# A nanobody against an iron-only hydrogenase system regulator

The starting design is a 114-residue nanobody that sits across a helix, a loop and a strand of its target, the iron-only hydrogenase system regulator from Carpediemonas membranifera. All structures and binding outcomes here are predictions, with no measurements behind them.

Target sequence: MLSVFARNFVTDSSGSVKNVIYGLQVFGRQQHAVDVQKALTEHGCAIGTRLGLHHTDERYCAPHGLILCQMTGEANAVNNFEKDIAKINGVQLQKMEFTL

Starting nanobody: QVQLVESGGGLVQAEGSLRLSCLVSGDVPSVNAQGWYRQAPGKQREFVARIYLSDSTYYADSVRGRFTISKDNSKKTLYLQMGSLQPEDTAVYYCRLQSADVYWGQGTQVTVSS

Numbering runs sequentially along each chain, not by an antibody scheme. On the target, the helix carries E82 to K87, the loop I88 to G90, and the strand V91 to K95, while F27 lies on another strand. The nanobody's CDR1 bridges helix and strand, CDR2 meets the helix and the strand's far end, and CDR3 rests by the loop. Each variant is built on the best design so far, called the parent.

## Where helix meets strand

Is the L53->F variant predicted to bind better, worse or the same as the parent? Much worse. In CDR2, L53 packs against the target's L93 and Q94 while its backbone hydrogen-bonds to E82. The variant has no reliable pose, and the rigid ring may fit this spot poorly.

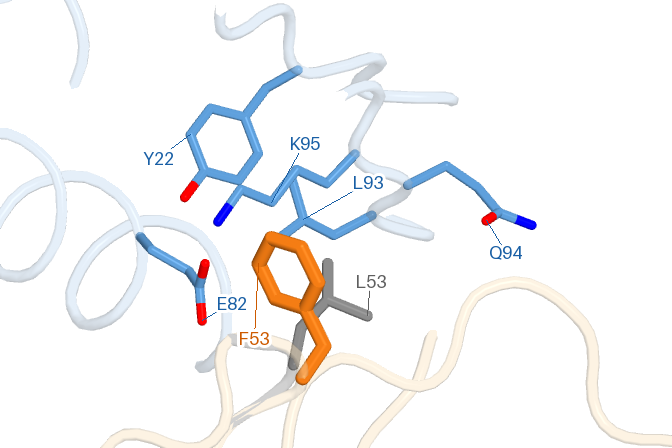
L53->F overlaid on the parent's pose near target E82, L93 and Q94, with the old side chain gray, the new one orange and target residues blue. These views use one predicted model apiece and draw its polar contacts as dashes; only those that persist from model to model count as bonds in the text.

How does the variant with Y52->H and A100->M bind compared with the parent? It is predicted to bind far more weakly. Y52 lies against target K83 and A86, while A100 in CDR3 rests on F27 and G90 and pairs its backbone with G90 and V91. No clear pose emerges, and either substitution could be responsible.

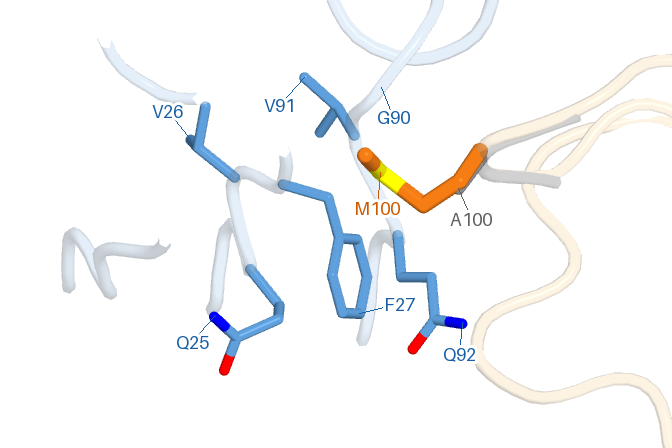
A100->M overlaid on the parent's pose near target F27, G90 and V91.

What do N32->L and A33->L do to the interaction? They greatly loosen it in the model. In CDR1, N32 hydrogen-bonds to the target backbone at A86, V91 and L93, whereas A33 only grazes A86. Leucine cannot make those side-chain bonds, which may explain the uncertain pose, though added bulk at 33 could contribute.

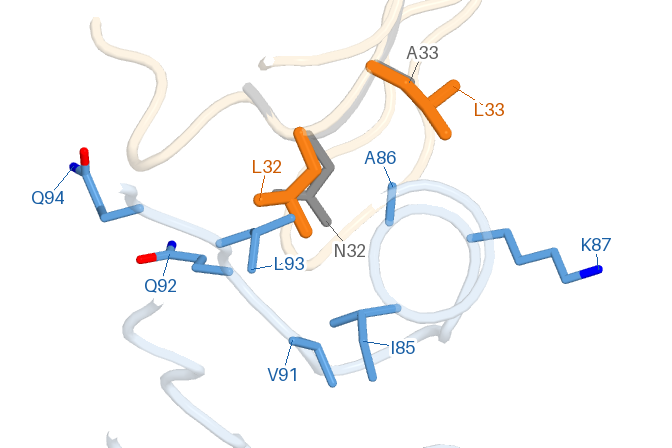
N32->L and A33->L overlaid on the parent's pose near target A86, V91 and L93.

Does the variant with P29->I and Y52->F fare better or worse? Its predicted binding is worse. P29 in CDR1 makes a backbone hydrogen bond to target Q94, and phenylalanine keeps the ring that Y52 lays on the helix. With the pose unsettled, the contacts do not explain the loss.

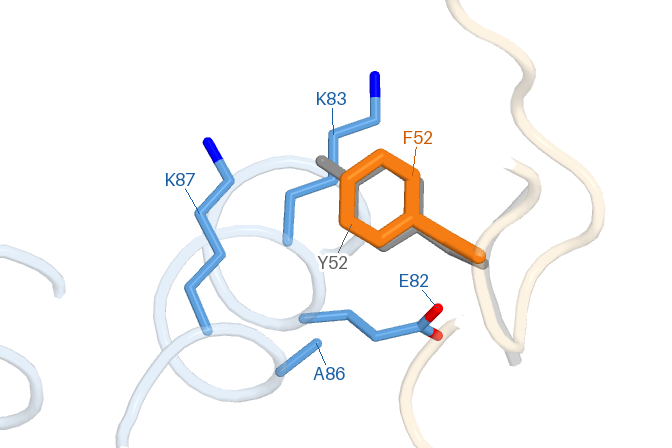
Y52->F beside target K83 and A86.

How does the variant with N32->R and S99->G bind? Far more weakly than the parent, by prediction, and without a dependable pose. Arginine may be too long to replace N32 against the target backbone. S99 only brushes target I88, V91 and Q92, but glycine could also make CDR3 floppier.

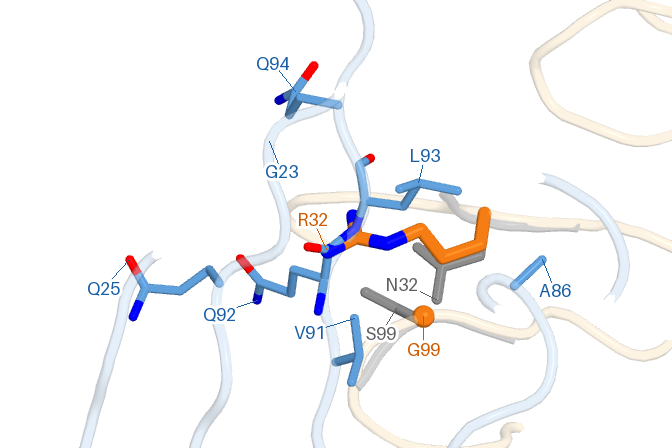
N32->R and S99->G overlaid on the parent's pose near target A86, V91 and Q92.

What does Y52->E alone do to the interaction? It is expected to loosen it sharply. Glutamate might seem a good partner for target K83, but it gives up the ring covering K83 and A86 and brings negative charge near E82. Either could matter, since no convincing pose is found.

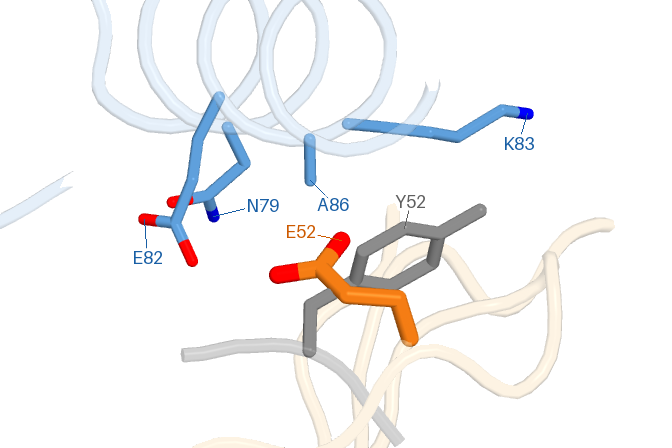
Y52->E beside target E82, K83 and A86.

## Along the strand and its loop

Is the S99->P variant better, worse or the same? Much worse in the prediction, with no settled pose. S99 hardly contacts the target, so the cause may lie in the backbone: proline could bend CDR3 just where A100 pairs with target G90 and V91.

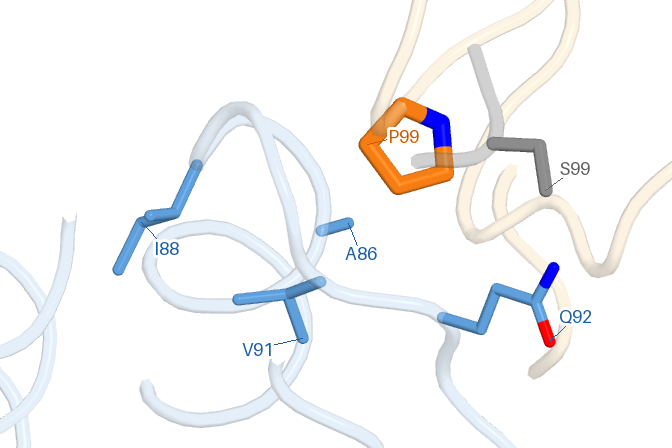
S99->P overlaid on the parent's pose near target I88, V91 and Q92.

How does the variant with A33->G and A100->G compare? It is modelled as binding far more weakly, and its placement is uncertain. The methyl groups near target A86 and against F27 both disappear. Lost packing and added flexibility are plausible causes, at either position.

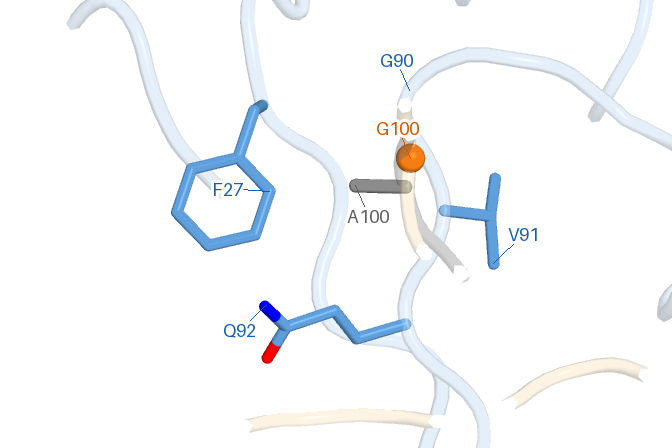
A100->G overlaid on the parent's pose near target F27 and G90.

What do P29->H and S30->Q do to the interaction? They loosen it, according to the model. Both original residues meet target Q94, P29 through its backbone and S30 by packing. Glutamine may crowd the strand, but the pose is unreliable and neither substitution is isolated.

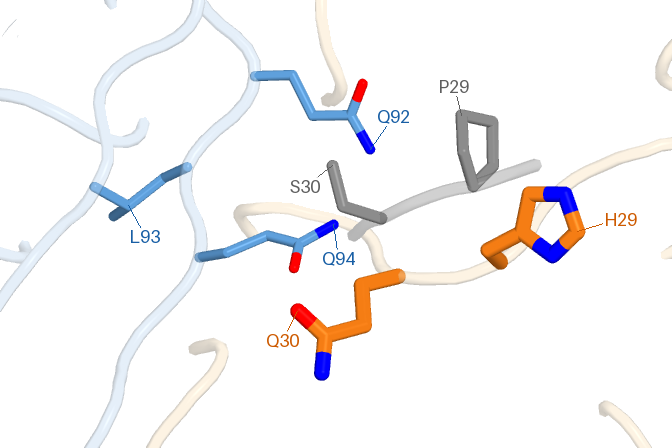
P29->H and S30->Q beside target Q92, L93 and Q94.

Is the A100->Y variant better or worse than the parent? It is predicted to be much worse. An aromatic partner for target F27 sounds attractive, yet no trustworthy pose results. Alanine's compact fit against F27 and G90 may be hard to match with a large ring.

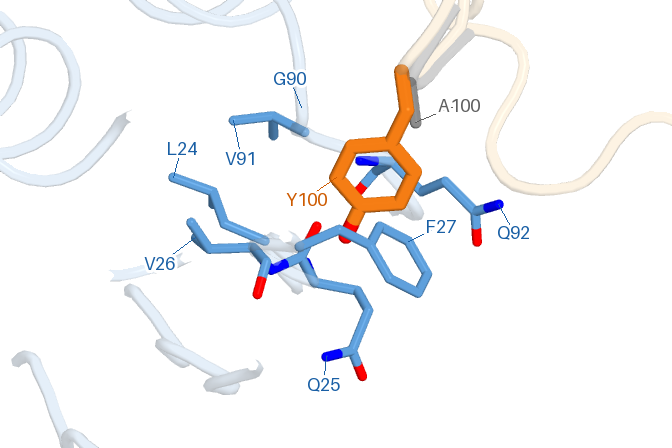
A100->Y overlaid on the parent's pose near target F27, G90 and Q92.

## Polar contacts around the helix

How does the S54->R variant bind? Far more weakly, by prediction, and in no well-defined position. S54 in CDR2 hydrogen-bonds to target E82 and K95. Arginine could pair with E82, but it is probably too long here and would bring positive charge near K95.

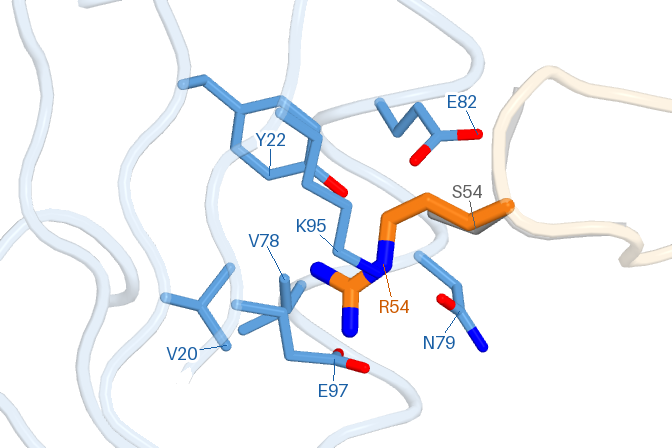
S54->R overlaid on the parent's pose near target E82 and K95.

What does Q98->K do to the interaction? It tightens it in the model, and this variant becomes the parent. In CDR3, Q98 packs on target K87 and hydrogen-bonds to N89. Lysine keeps the packing but bonds instead to the backbone of A86 and I88. This probably helps because the end of a helix exposes carbonyl oxygens that suit a positive charge.

Elsewhere, S30 gains a hydrogen bond to the backbone of target L93, while S54 loses its bond to K95 and A100 its backbone bond to V91.

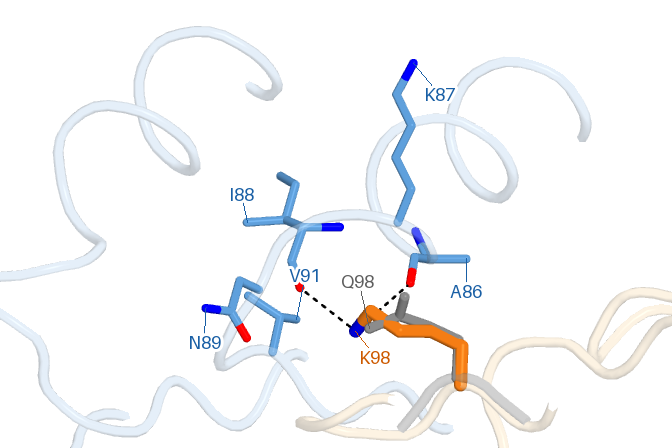
Q98->K beside target A86, K87, I88 and N89.

Is the variant with S54->T and S56->D better or worse than this new parent? Much worse, the model says, with no firm pose. Threonine keeps a hydroxyl but adds a methyl where S54 meets target E82. S56 only skims N79, and aspartate there might be repelled by E82. The two effects cannot be separated.

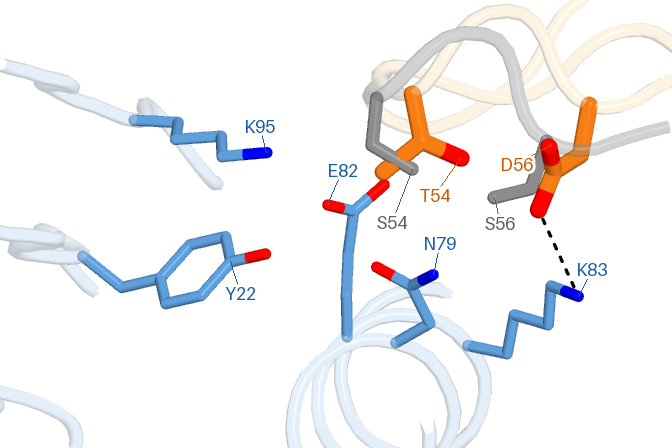
S54->T and S56->D beside target N79, E82 and K95.

How does the variant with S30->F and S54->D bind? It is expected to bind far more weakly and has no clear placement. Phenylalanine removes the hydroxyl from S30, which now hydrogen-bonds to target Q92 and L93. Aspartate at 54 would face the like-charged E82, so either could hurt.

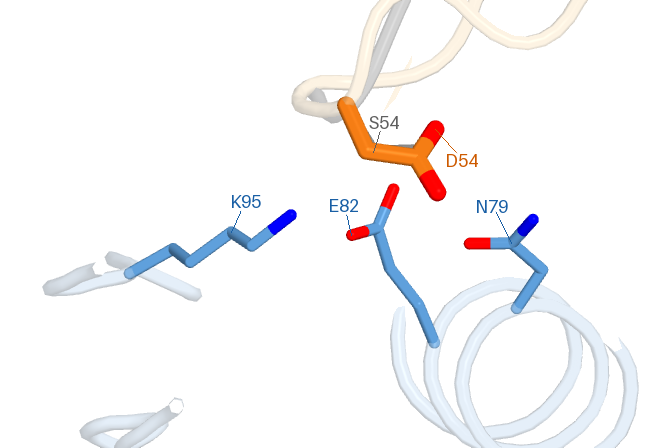
S54->D overlaid on the parent's pose near target E82 and K95.

## The flanks of the interface

What does A100->N do to the interaction? It greatly loosens the predicted interaction. Asparagine keeps the packing on target F27 and G90 and the backbone bond to G90, and even adds packing and a hydrogen bond with Q92. These contacts do not explain the loss, a reminder that extra contacts need not mean a better design.

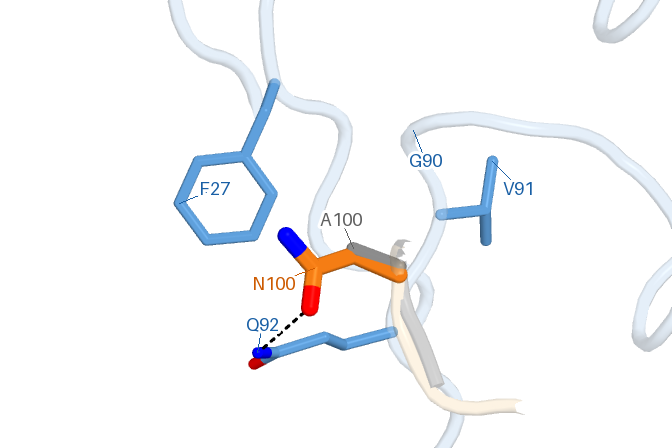
A100->N beside target F27, G90 and Q92.

Is the variant with P29->Y and Y58->D better, worse or the same? It is predicted to be much better, and both substitutions are carried forward. P29 only grazes target Q92 and Q94 in the parent, and tyrosine makes no lasting contact. In CDR2, Y58 merely brushes target K83, whereas aspartate forms a salt bridge with it.

Y52 also gains packing on target K87, and S54 recovers its bond to K95, although the nanobody's R50 now sits near the like-charged K87. The salt bridge is a plausible source of the gain, but neither substitution is tested alone.

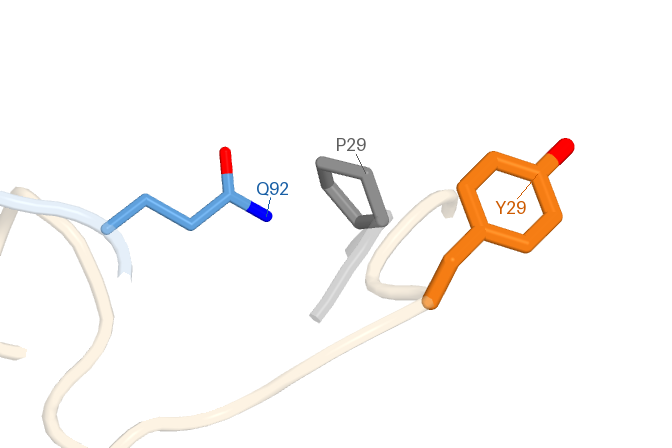
P29->Y near target Q92.

How does L53->F bind when made on this parent? More weakly, by prediction. The ring packs on target E82, L93 and K95, but position 53 loses its Q94 contact and its backbone bond to E82. S54 loses its backbone bond to E82 and its bond to K95, and N32 stops packing on L93. S99 gains a bond to Q92, but on balance the ring seems to unseat its neighbours.

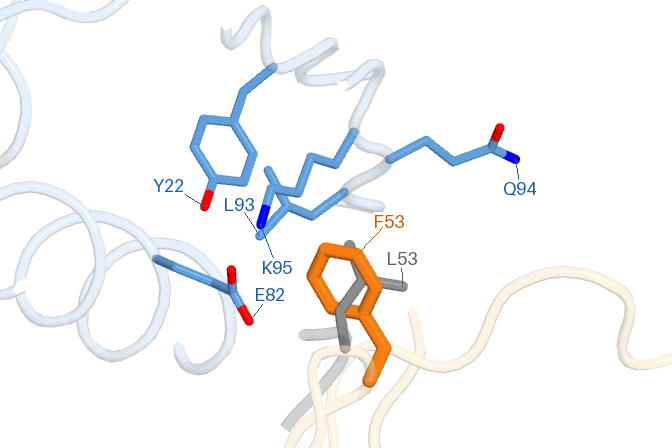
L53->F beside target E82, L93, Q94 and K95.

What do L53->T and A100->Y do to the interaction? They loosen it greatly in the model. Threonine keeps the backbone bond to target E82 but no longer packs on L93 and Q94. Tyrosine keeps alanine's contacts and adds packing on Q92, yet N32 and K98 lose their bonds to A86, and S54 its bond to K95. Both substitutions may contribute, and A100->Y also fares poorly alone on the starting design.

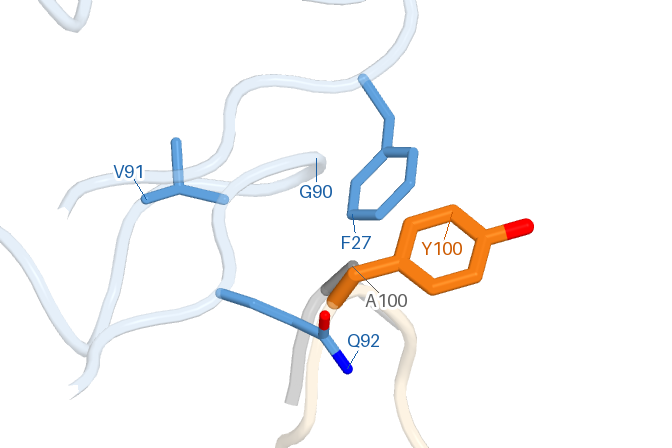
A100->Y beside target F27, G90 and Q92.

## What this target wants

The best design carries P29->Y, Y58->D and Q98->K. It is predicted to bind far better than the start, with a confidently modelled interface.

Its sequence: QVQLVESGGGLVQAEGSLRLSCLVSGDVYSVNAQGWYRQAPGKQREFVARIYLSDSTDYADSVRGRFTISKDNSKKTLYLQMGSLQPEDTAVYYCRLKSADVYWGQGTQVTVSS

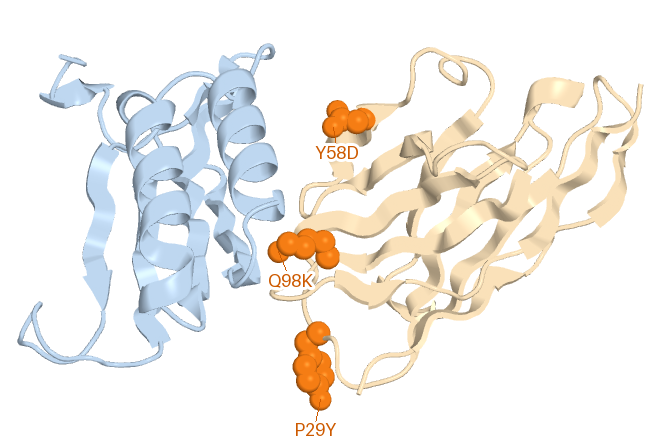
The final complex, with the target pale blue, the nanobody pale orange and side chains that differ from the start as orange spheres.

The predictions favor a binder that hydrogen-bonds to the target's exposed backbone: N32 to A86, V91 and L93, S30 to L93, and K98 to A86 and I88 at the helix end. They favor tyrosine at 52 lying on the helix, leucine at 53 against target L93 and Q94, a small serine at 54 between E82 and K95, and alanine at 100 against F27 and G90. Aspartate at 58 suits target K83, though it shares the credit with tyrosine at 29.

They disfavor phenylalanine at 53, glutamate at 52, arginine at 54, proline at 99, and tyrosine or asparagine at 100. Replacing S30 or N32 also looks risky, although those positions are changed only alongside others.